Reading a nanobody interface with Mini-ribonuclease 3

The starting design is a nanobody that lies across a mostly helical surface of Mini-ribonuclease 3 from a Clostridiales bacterium. All structures and binding effects here are computed rather than measured.

Target sequence: MSCKASAPALAYLGDAVITLFARRFLLSLGIENPAVCSEESLLFVTATAQSAAYENIKDTLTQKEADIYRLGRNAKLTTPKSSTPLEYHRATGFEAIFGYLDSIGDTARAKELFSLAYSGVMEYIRTRHMVSYEINEAL

Starting nanobody: EVQLVESGGGQVETGGSLRLSCQASGSTSSIFLTAWFRQRPGKEREFVATIYLFGSVTTYGSSVKGRFTISRDNAKSTVYLQMNSLKPEDTAVYYCYALRPSGGSWGQGTQVTVSS

Predicted structure:
């Protein structure tokens, strides 16, 4: 994948990368019901969720990653009715970072940023599903 | 930081109803979801219900589905748990939980006791 792709194209790719990571995470917890997976994925893939996830990583970005974010955020796009213009633009910038990292093969950095951006969400999902069923060992 | 205050707990007979309230204060504008958990005597804390603040999606634990309803009052920053057809096994401390990008916050809990 060439890193010459436009910021909107990188966001399109980044959407798939984030979705893949989210689904892998959910499967790692044993969450196999498709309806449950679909509900839980909203914490990763909606514009509102992604705008908020960006806040967790904005100060840890490299200069290049920050530039990619800005290009994606500033792209002229039609905002979906289900989100605010700001949330949608921030989500586009956020997704573009992941598309960029995937396009250059930097999977380790993409996973690192995913983990930082969604750490609270992942801990909530883990608490909801694993602690109730699996972690209650005698102490 | 977010502070959560639960109210509405108490004693009720089997088959009765209660409505729990969770009022959020502080940095509430970034809350993604609010959830109820409960801790029955001698048991670990377990999931009861969640309301997602984007998309208005709700989910329920299997033991309460059809009997409990979670809802939100946007104007009051308050989430409710309507508990109907209560059973003795619903006796627990009920905790409110709110998730923000920075992490989750728990309330102090409210006791619900269902007598036979």
């Amino acid at each position: 994948m060439s890193c010459k792709a436009s910021a909107p194209a990188l966001a399109y790719l980044g959407d798939a990368v984030i979705t893949l990571f989210a689904r892998r995470f959910l499967l790692s917890l044993g969450i196999e019901n498709p309806a449950v997976c679909s509900e839980e994925s909203l914490l990763f893939v909606t514009a509102t969720a992604q705008s908020a996830a960006y806040e967790n990583i904005k100060d840890t970005l490299t200069q290049k990653e920050a530039d990619i974010y800005r290009l994606g955020r500033n792209a002229k796009l039609t905002t979906p009715k289900s989100s605010t213009p700001l949330e949608y633009h921030r989500a586009t910038g956020f997704e573009a970072i992941f598309g960029y990292l995937d396009s250059i093969g930097d999977t380790a950095r993409a996973k690192e940023l995913f983990s930082l951006a969604y750490s609270g969400v992942m801990e909530y999902i883990r608490t909801r599903h694993m602690v109730s069923y699996e972690i209650n060992e005698a102490l | 930081e977010v502070q959560l205050v639960e109210s509405g707990g108490g004693q009720v007979e089997t088959g009765g109803s209660l409505r729990l309230s969770c009022q959020a204060s502080g940095s509430t504008s970034s809350i993604f979801l609010t959830a109820w958990f409960r801790q029955r005597p001698g048991k670990e804390r377990e999931f009861v219900a969640t309301i997602y603040l984007f998309g208005s999606v709700t989910t329920y634990g299997s033991s309460v589905k059809g009997r409990f309803t979670i809802s939100r009052d946007n104007a009051k920053s308050t989430v409710y748990l309507q508990m109907n057809s209560l059973k003795p096994e619903d006796t627990a401390v009920y905790y409110c939980y709110a998730l923000r990008p920075s992490g989750g916050s728990w309330g102090q809990g409210t006791q619900v006791t269902v007598s036979s």

Numbering is sequential along each chain, not by an antibody scheme. The nanobody uses its three binding loops, the CDRs, and part of its framework. Leu33 in CDR1 rests on target Leu43 and Tyr124, while Tyr52 and Thr59 in CDR2 hydrogen-bond to target Arg128. CDR3 reaches target Ala52, Asn56, Val121 and Tyr124, and framework Phe37 and Phe47 lean against target Arg128. Each design is compared with the parent, the best design so far.

1. Replacing phenylalanine 54 with tyrosine and tyrosine 97 with isoleucine has a strongly negative predicted effect. In the parent, Phe54 in CDR2 lies against target Leu42, Thr46 and Thr48, and Tyr97 in CDR3 meets target Tyr124. The variant cannot be placed reliably, so its contacts cannot show whether the added hydroxyl or the lost ring matters more.

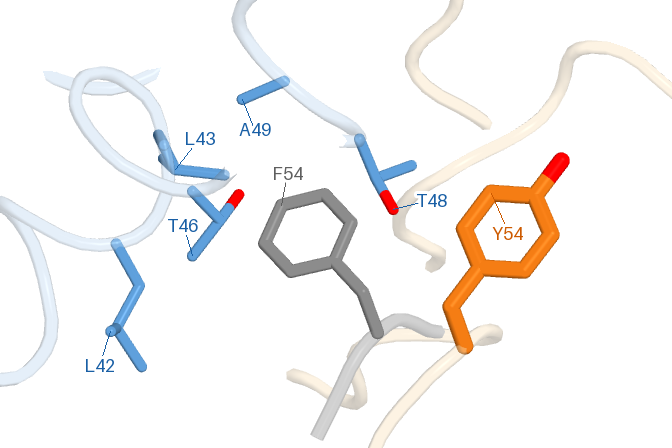
Phenylalanine 54 (gray) to tyrosine (orange), overlaid on the parent's pose, with target Leu42, Thr46 and Thr48 in blue. Only one of the repeated predictions is pictured each time, with dashes for its possible hydrogen bonds; a bond that most other predictions lack is treated as absent in the text.

2. Changing leucine 33 to tyrosine and leucine 99 to phenylalanine sends computed binding sharply down. Leu33 normally touches target Leu43 and Tyr124, and Leu99 in CDR3 touches target Val121. Aromatic rings may be too bulky here, but no dependable pose emerges to confirm that.

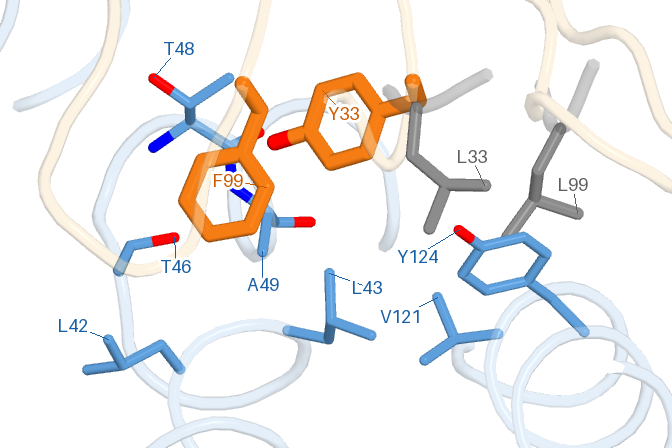
Leucine 33 to tyrosine and leucine 99 to phenylalanine, with target Leu43, Val121 and Tyr124.

3. With phenylalanine 32 changed to leucine, the design outperforms in silico and becomes the parent. This CDR1 side chain moves its contact from target Ala49 to Leu43, and nanobody Pro101 gains a backbone-to-backbone hydrogen bond with target Gly120. A smaller but still hydrophobic residue may let the loops settle more comfortably.

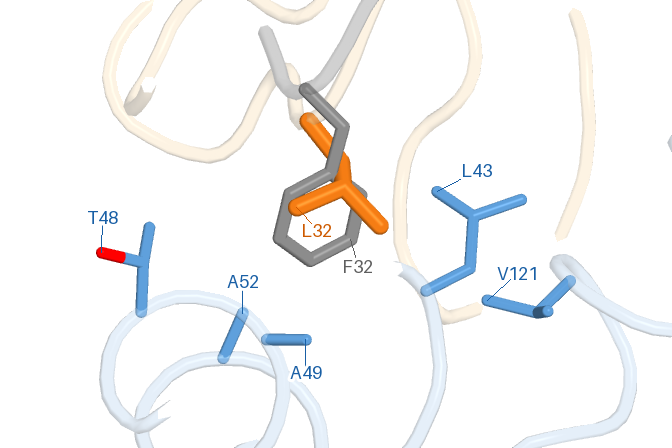
Phenylalanine 32 to leucine, with target Leu43 and Ala49.

4. The replacements tyrosine 97 to isoleucine and leucine 99 to isoleucine are together predicted to be harmful. Position 97 loses its hold on target Tyr124, while position 99 keeps target Val121 and Tyr124 but gives up Gly120. New packing between nanobody Ala35 and target Tyr124 apparently does not compensate.

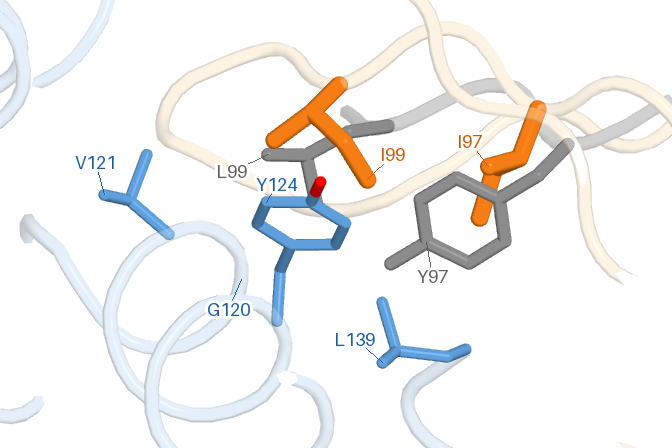
Tyrosine 97 and leucine 99, each to isoleucine, with target Gly120, Val121 and Tyr124.

5. Changing phenylalanine 54 to glycine and proline 101 to isoleucine gives a design that greatly underperforms in silico. In the parent, Phe54 only grazes target Thr48, while Pro101 in CDR3 rests on target Ala52 and bonds to the Gly120 backbone. Both replacements could loosen their loops, but the resulting pose is too uncertain to interpret.

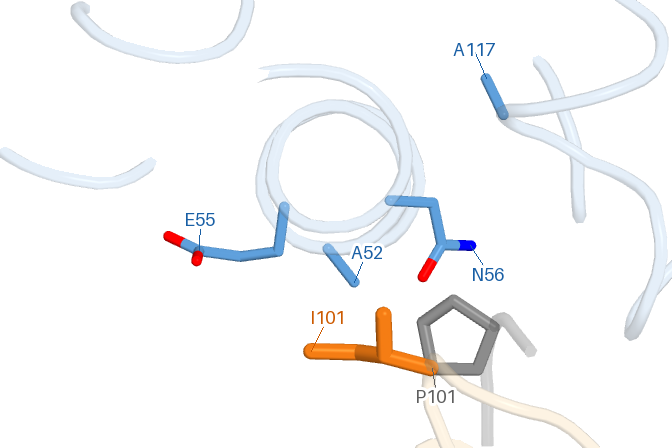
Proline 101 to isoleucine, with target Ala52 and Asn56.

6. For leucine 32 to glutamate, the predicted effect is strongly negative. Leu32 lies against target Leu43, whereas the glutamate variant finds no convincing placement. A likely reason is the cost of pulling a charged group out of water into a hydrophobic patch.

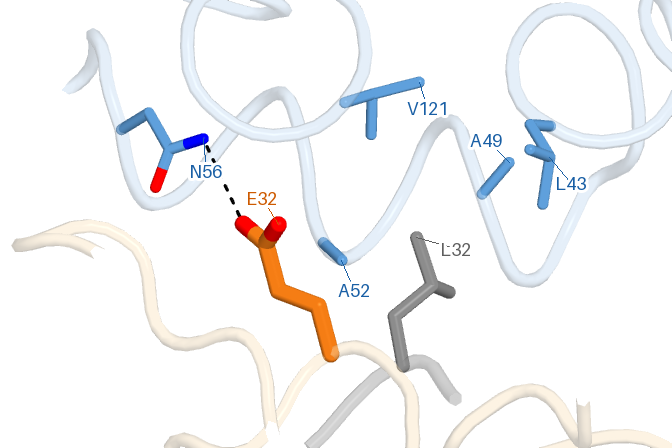
Leucine 32 to glutamate, with target Leu43, Ala52 and Val121.

7. With serine 102 to leucine and glycine 103 to serine, computed binding goes up, and both CDR3 replacements carry forward. Ser102 merely brushes target Asn56, Ser119 and Gly120, whereas Leu102 settles against Asn56. Position 103 keeps its faint contact with target Gly120. The leucine's packing is a plausible explanation, though neither replacement is tested alone.

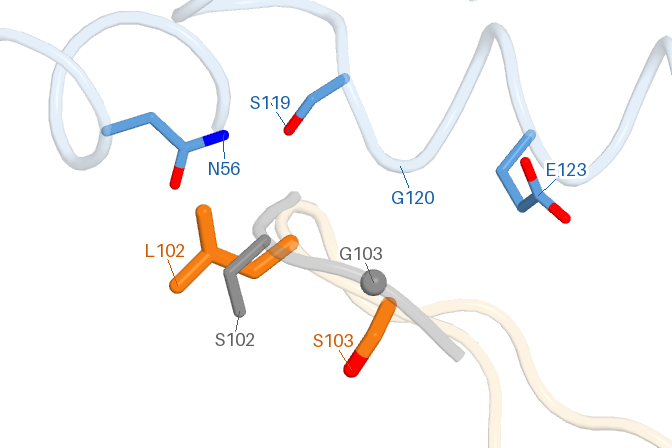
Serine 102 to leucine and glycine 103 to serine, with target Asn56, Ser119 and Gly120.

8. Changing leucine 99 to tyrosine and leucine 102 to tyrosine is predicted to be very harmful. The parent's Leu99 fits against target Gly120, Val121 and Tyr124, and its Leu102 against target Asn56. Large rings may crowd CDR3 away from the helices, although there is no trustworthy pose to inspect.

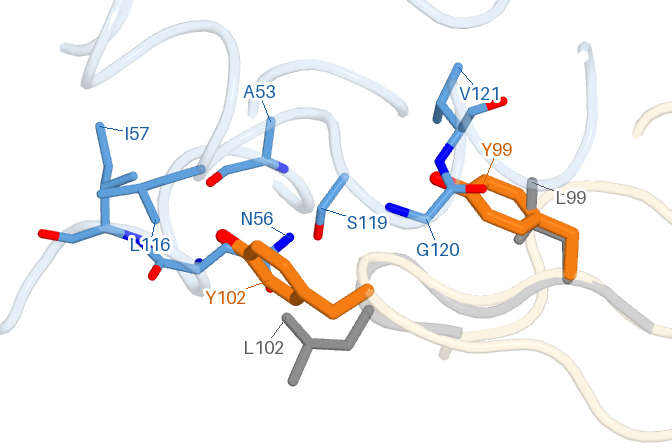
Leucines 99 and 102 to tyrosine, overlaid on the parent's pose, with target Asn56, Gly120 and Val121.

9. The design with leucine 32 to valine and tyrosine 97 to phenylalanine underperforms in silico by a wide margin. In this parent, Leu32 lightly touches target Thr48, Ala52 and Val121, but the shorter valine makes no lasting contact. Phe97 retains the packing on target Tyr124. These modest contact changes do not fully explain so large a drop.

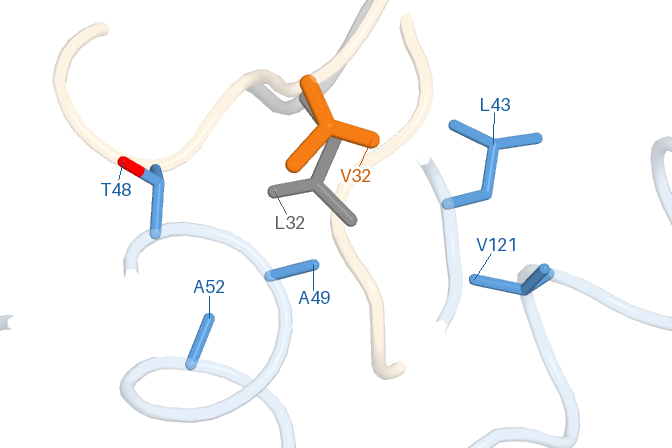
Leucine 32 to valine, with target Thr48, Ala52 and Val121.

10. In CDR2, tyrosine 52 to glutamine with threonine 59 to tyrosine takes computed binding far down. Position 52 stays against target Leu43 but loses a hydrogen bond to Glu40. Position 59 keeps target Glu39 but trades its hydrogen bond to Arg128 for packing. Nanobody Trp106 also leaves target Thr127. Together, these losses suggest that packing alone substitutes poorly for the polar contacts.

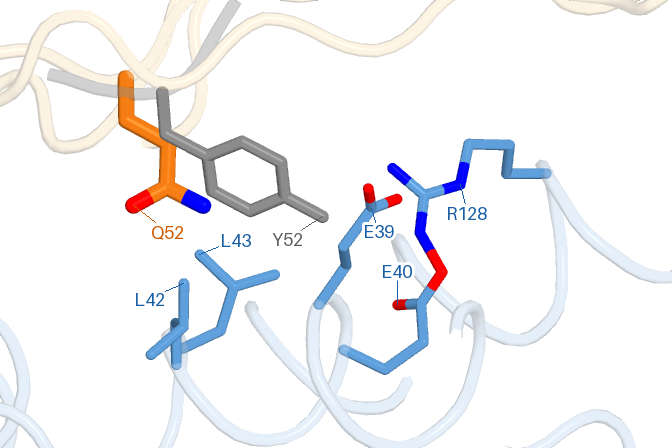
Tyrosine 52 to glutamine, with target Glu39, Glu40, Leu43 and Arg128.

11. Changing threonine 34 to methionine and proline 101 to glycine has a strongly positive predicted effect, making this design the parent. Position 34 in CDR1 has no stable target contact before or after. Gly101 gives up proline's packing on target Ala52 and backbone bond to Asn56, only skimming Asn56 and Gly120. Elsewhere, nanobody Tyr97 and the Gly104 backbone gain hydrogen bonds to target Glu123, and nanobody Thr50 gains packing on target Tyr124 as Leu99 loses it. Glycine may free CDR3 to rearrange, but methionine could also contribute indirectly.

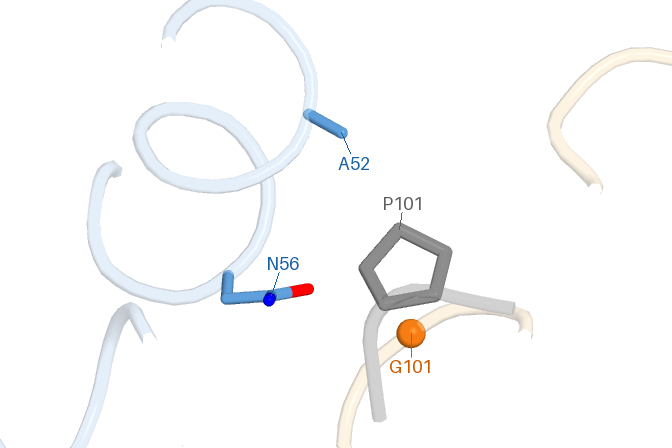
Proline 101 to glycine, with target Ala52 and Asn56.

12. Tyrosine 97 to phenylalanine, made alone, is predicted to be harmful. The ring still meets target Tyr124, and nanobody Phe37 gains a contact there, but the hydrogen bond to target Glu123 disappears. Because the replacement removes only a hydroxyl, that bond probably contributes in this parent.

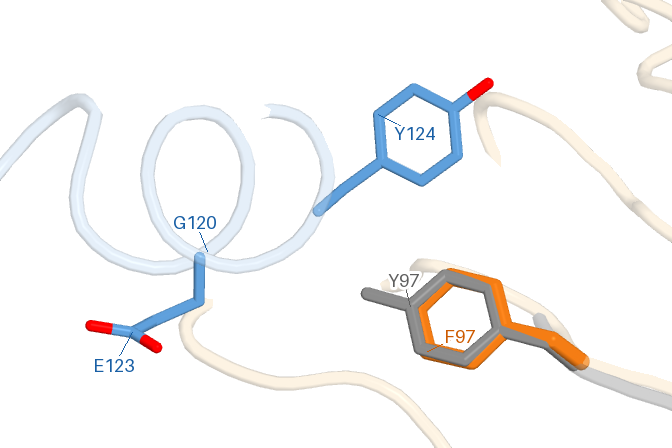
Tyrosine 97 to phenylalanine, with target Glu123 and Tyr124.

13. With leucine 99 to phenylalanine and leucine 102 to asparagine, computed binding goes steeply down. Leu99 sits on target Gly120 and Val121. Leu102 rests on target Asn56 while its backbone bonds to target Ser119 and Gly120. The variant has no reliable pose, so crowding at 99 and lost packing at 102 both remain possible causes.

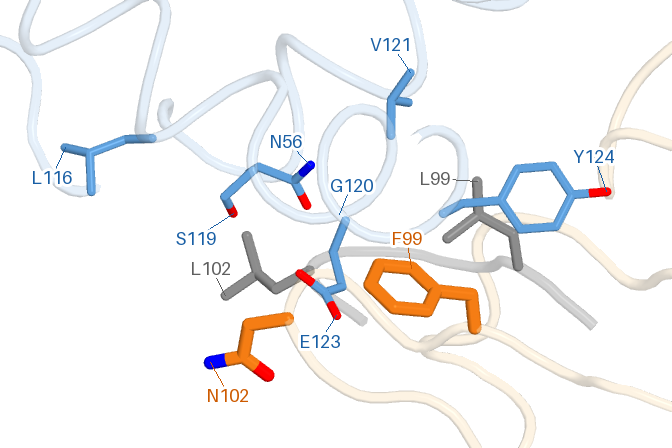
Leucine 99 to phenylalanine and leucine 102 to asparagine, with target Asn56, Gly120 and Val121.

14. The design with phenylalanine 54 to serine substantially underperforms in silico. The ring covers target Leu43, Thr46 and Thr48, whereas serine scarcely reaches Thr48 and Glu87. The nanobody shifts, separating its Leu33 from target Leu43 and breaking the bond from its Tyr97 to target Glu123. New contacts, including a bond from nanobody Tyr52 to the target Leu43 backbone, appear insufficient.

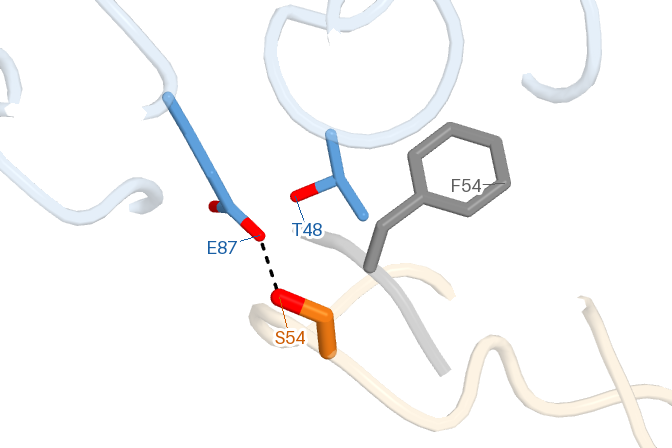
Phenylalanine 54 to serine, with the parent overlaid on the new pose beside target Thr48 and Glu87.

15. Phenylalanine 54 to glycine is predicted to be very harmful. Only a glancing contact with target Thr48 remains at this position. Although nanobody Phe37 and Val57 gain packing, CDR3 loses hydrogen bonds to target Glu123 and Ser119. As with serine, the distant losses suggest that the ring steadies the whole interface.

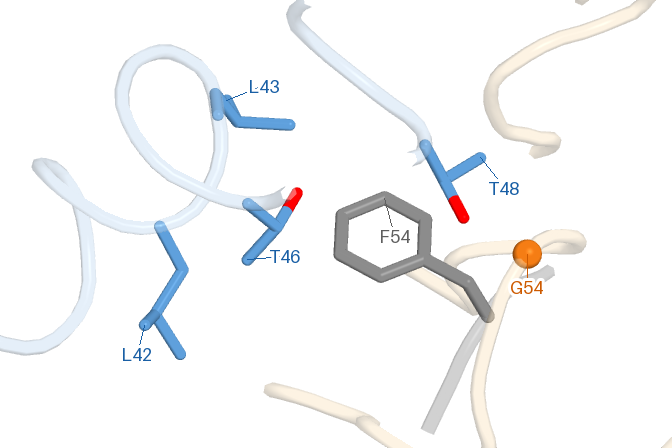
Phenylalanine 54 to glycine, with target Leu43, Thr46 and Thr48.

Design 11 is the best overall, with predicted binding far better than at the start. It carries phenylalanine 32 to leucine, threonine 34 to methionine, proline 101 to glycine, serine 102 to leucine and glycine 103 to serine.

Final nanobody: EVQLVESGGGQVETGGSLRLSCQASGSTSSILLMAWFRQRPGKEREFVATIYLFGSVTTYGSSVKGRFTISRDNAKSTVYLQMNSLKPEDTAVYYCYALRGLSGSWGQGTQVTVSS

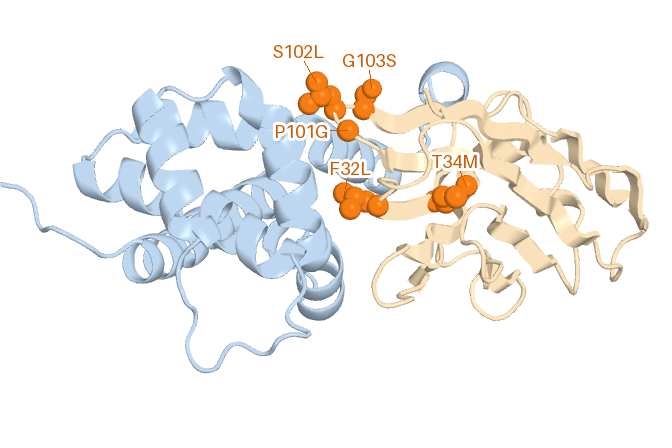
The final complex, with the target pale blue, the nanobody pale orange and the replaced side chains as orange spheres.

The predictions favor well-sized hydrophobic side chains on the nanobody: Phe54 over target Leu43, Thr46 and Thr48, Leu32 by target Ala52, Leu33 against target Leu43 and Tyr124, Leu99 over target Gly120 and Val121, and Leu102 on target Asn56. They also favor hydroxyl-bearing residues, with Tyr97 bonding to target Glu123, and Tyr52 and Thr59 engaging the target's Glu39 and Arg128 region. Gly101, tested only with Met34, accompanies a CDR3 backbone that bonds along the target helix.

They argue against shrinking nanobody position 54 to serine or glycine, putting glutamate at 32 or removing the hydroxyl at 97. Aromatic rings at 99 also look unfavorable, though each comes with a second replacement.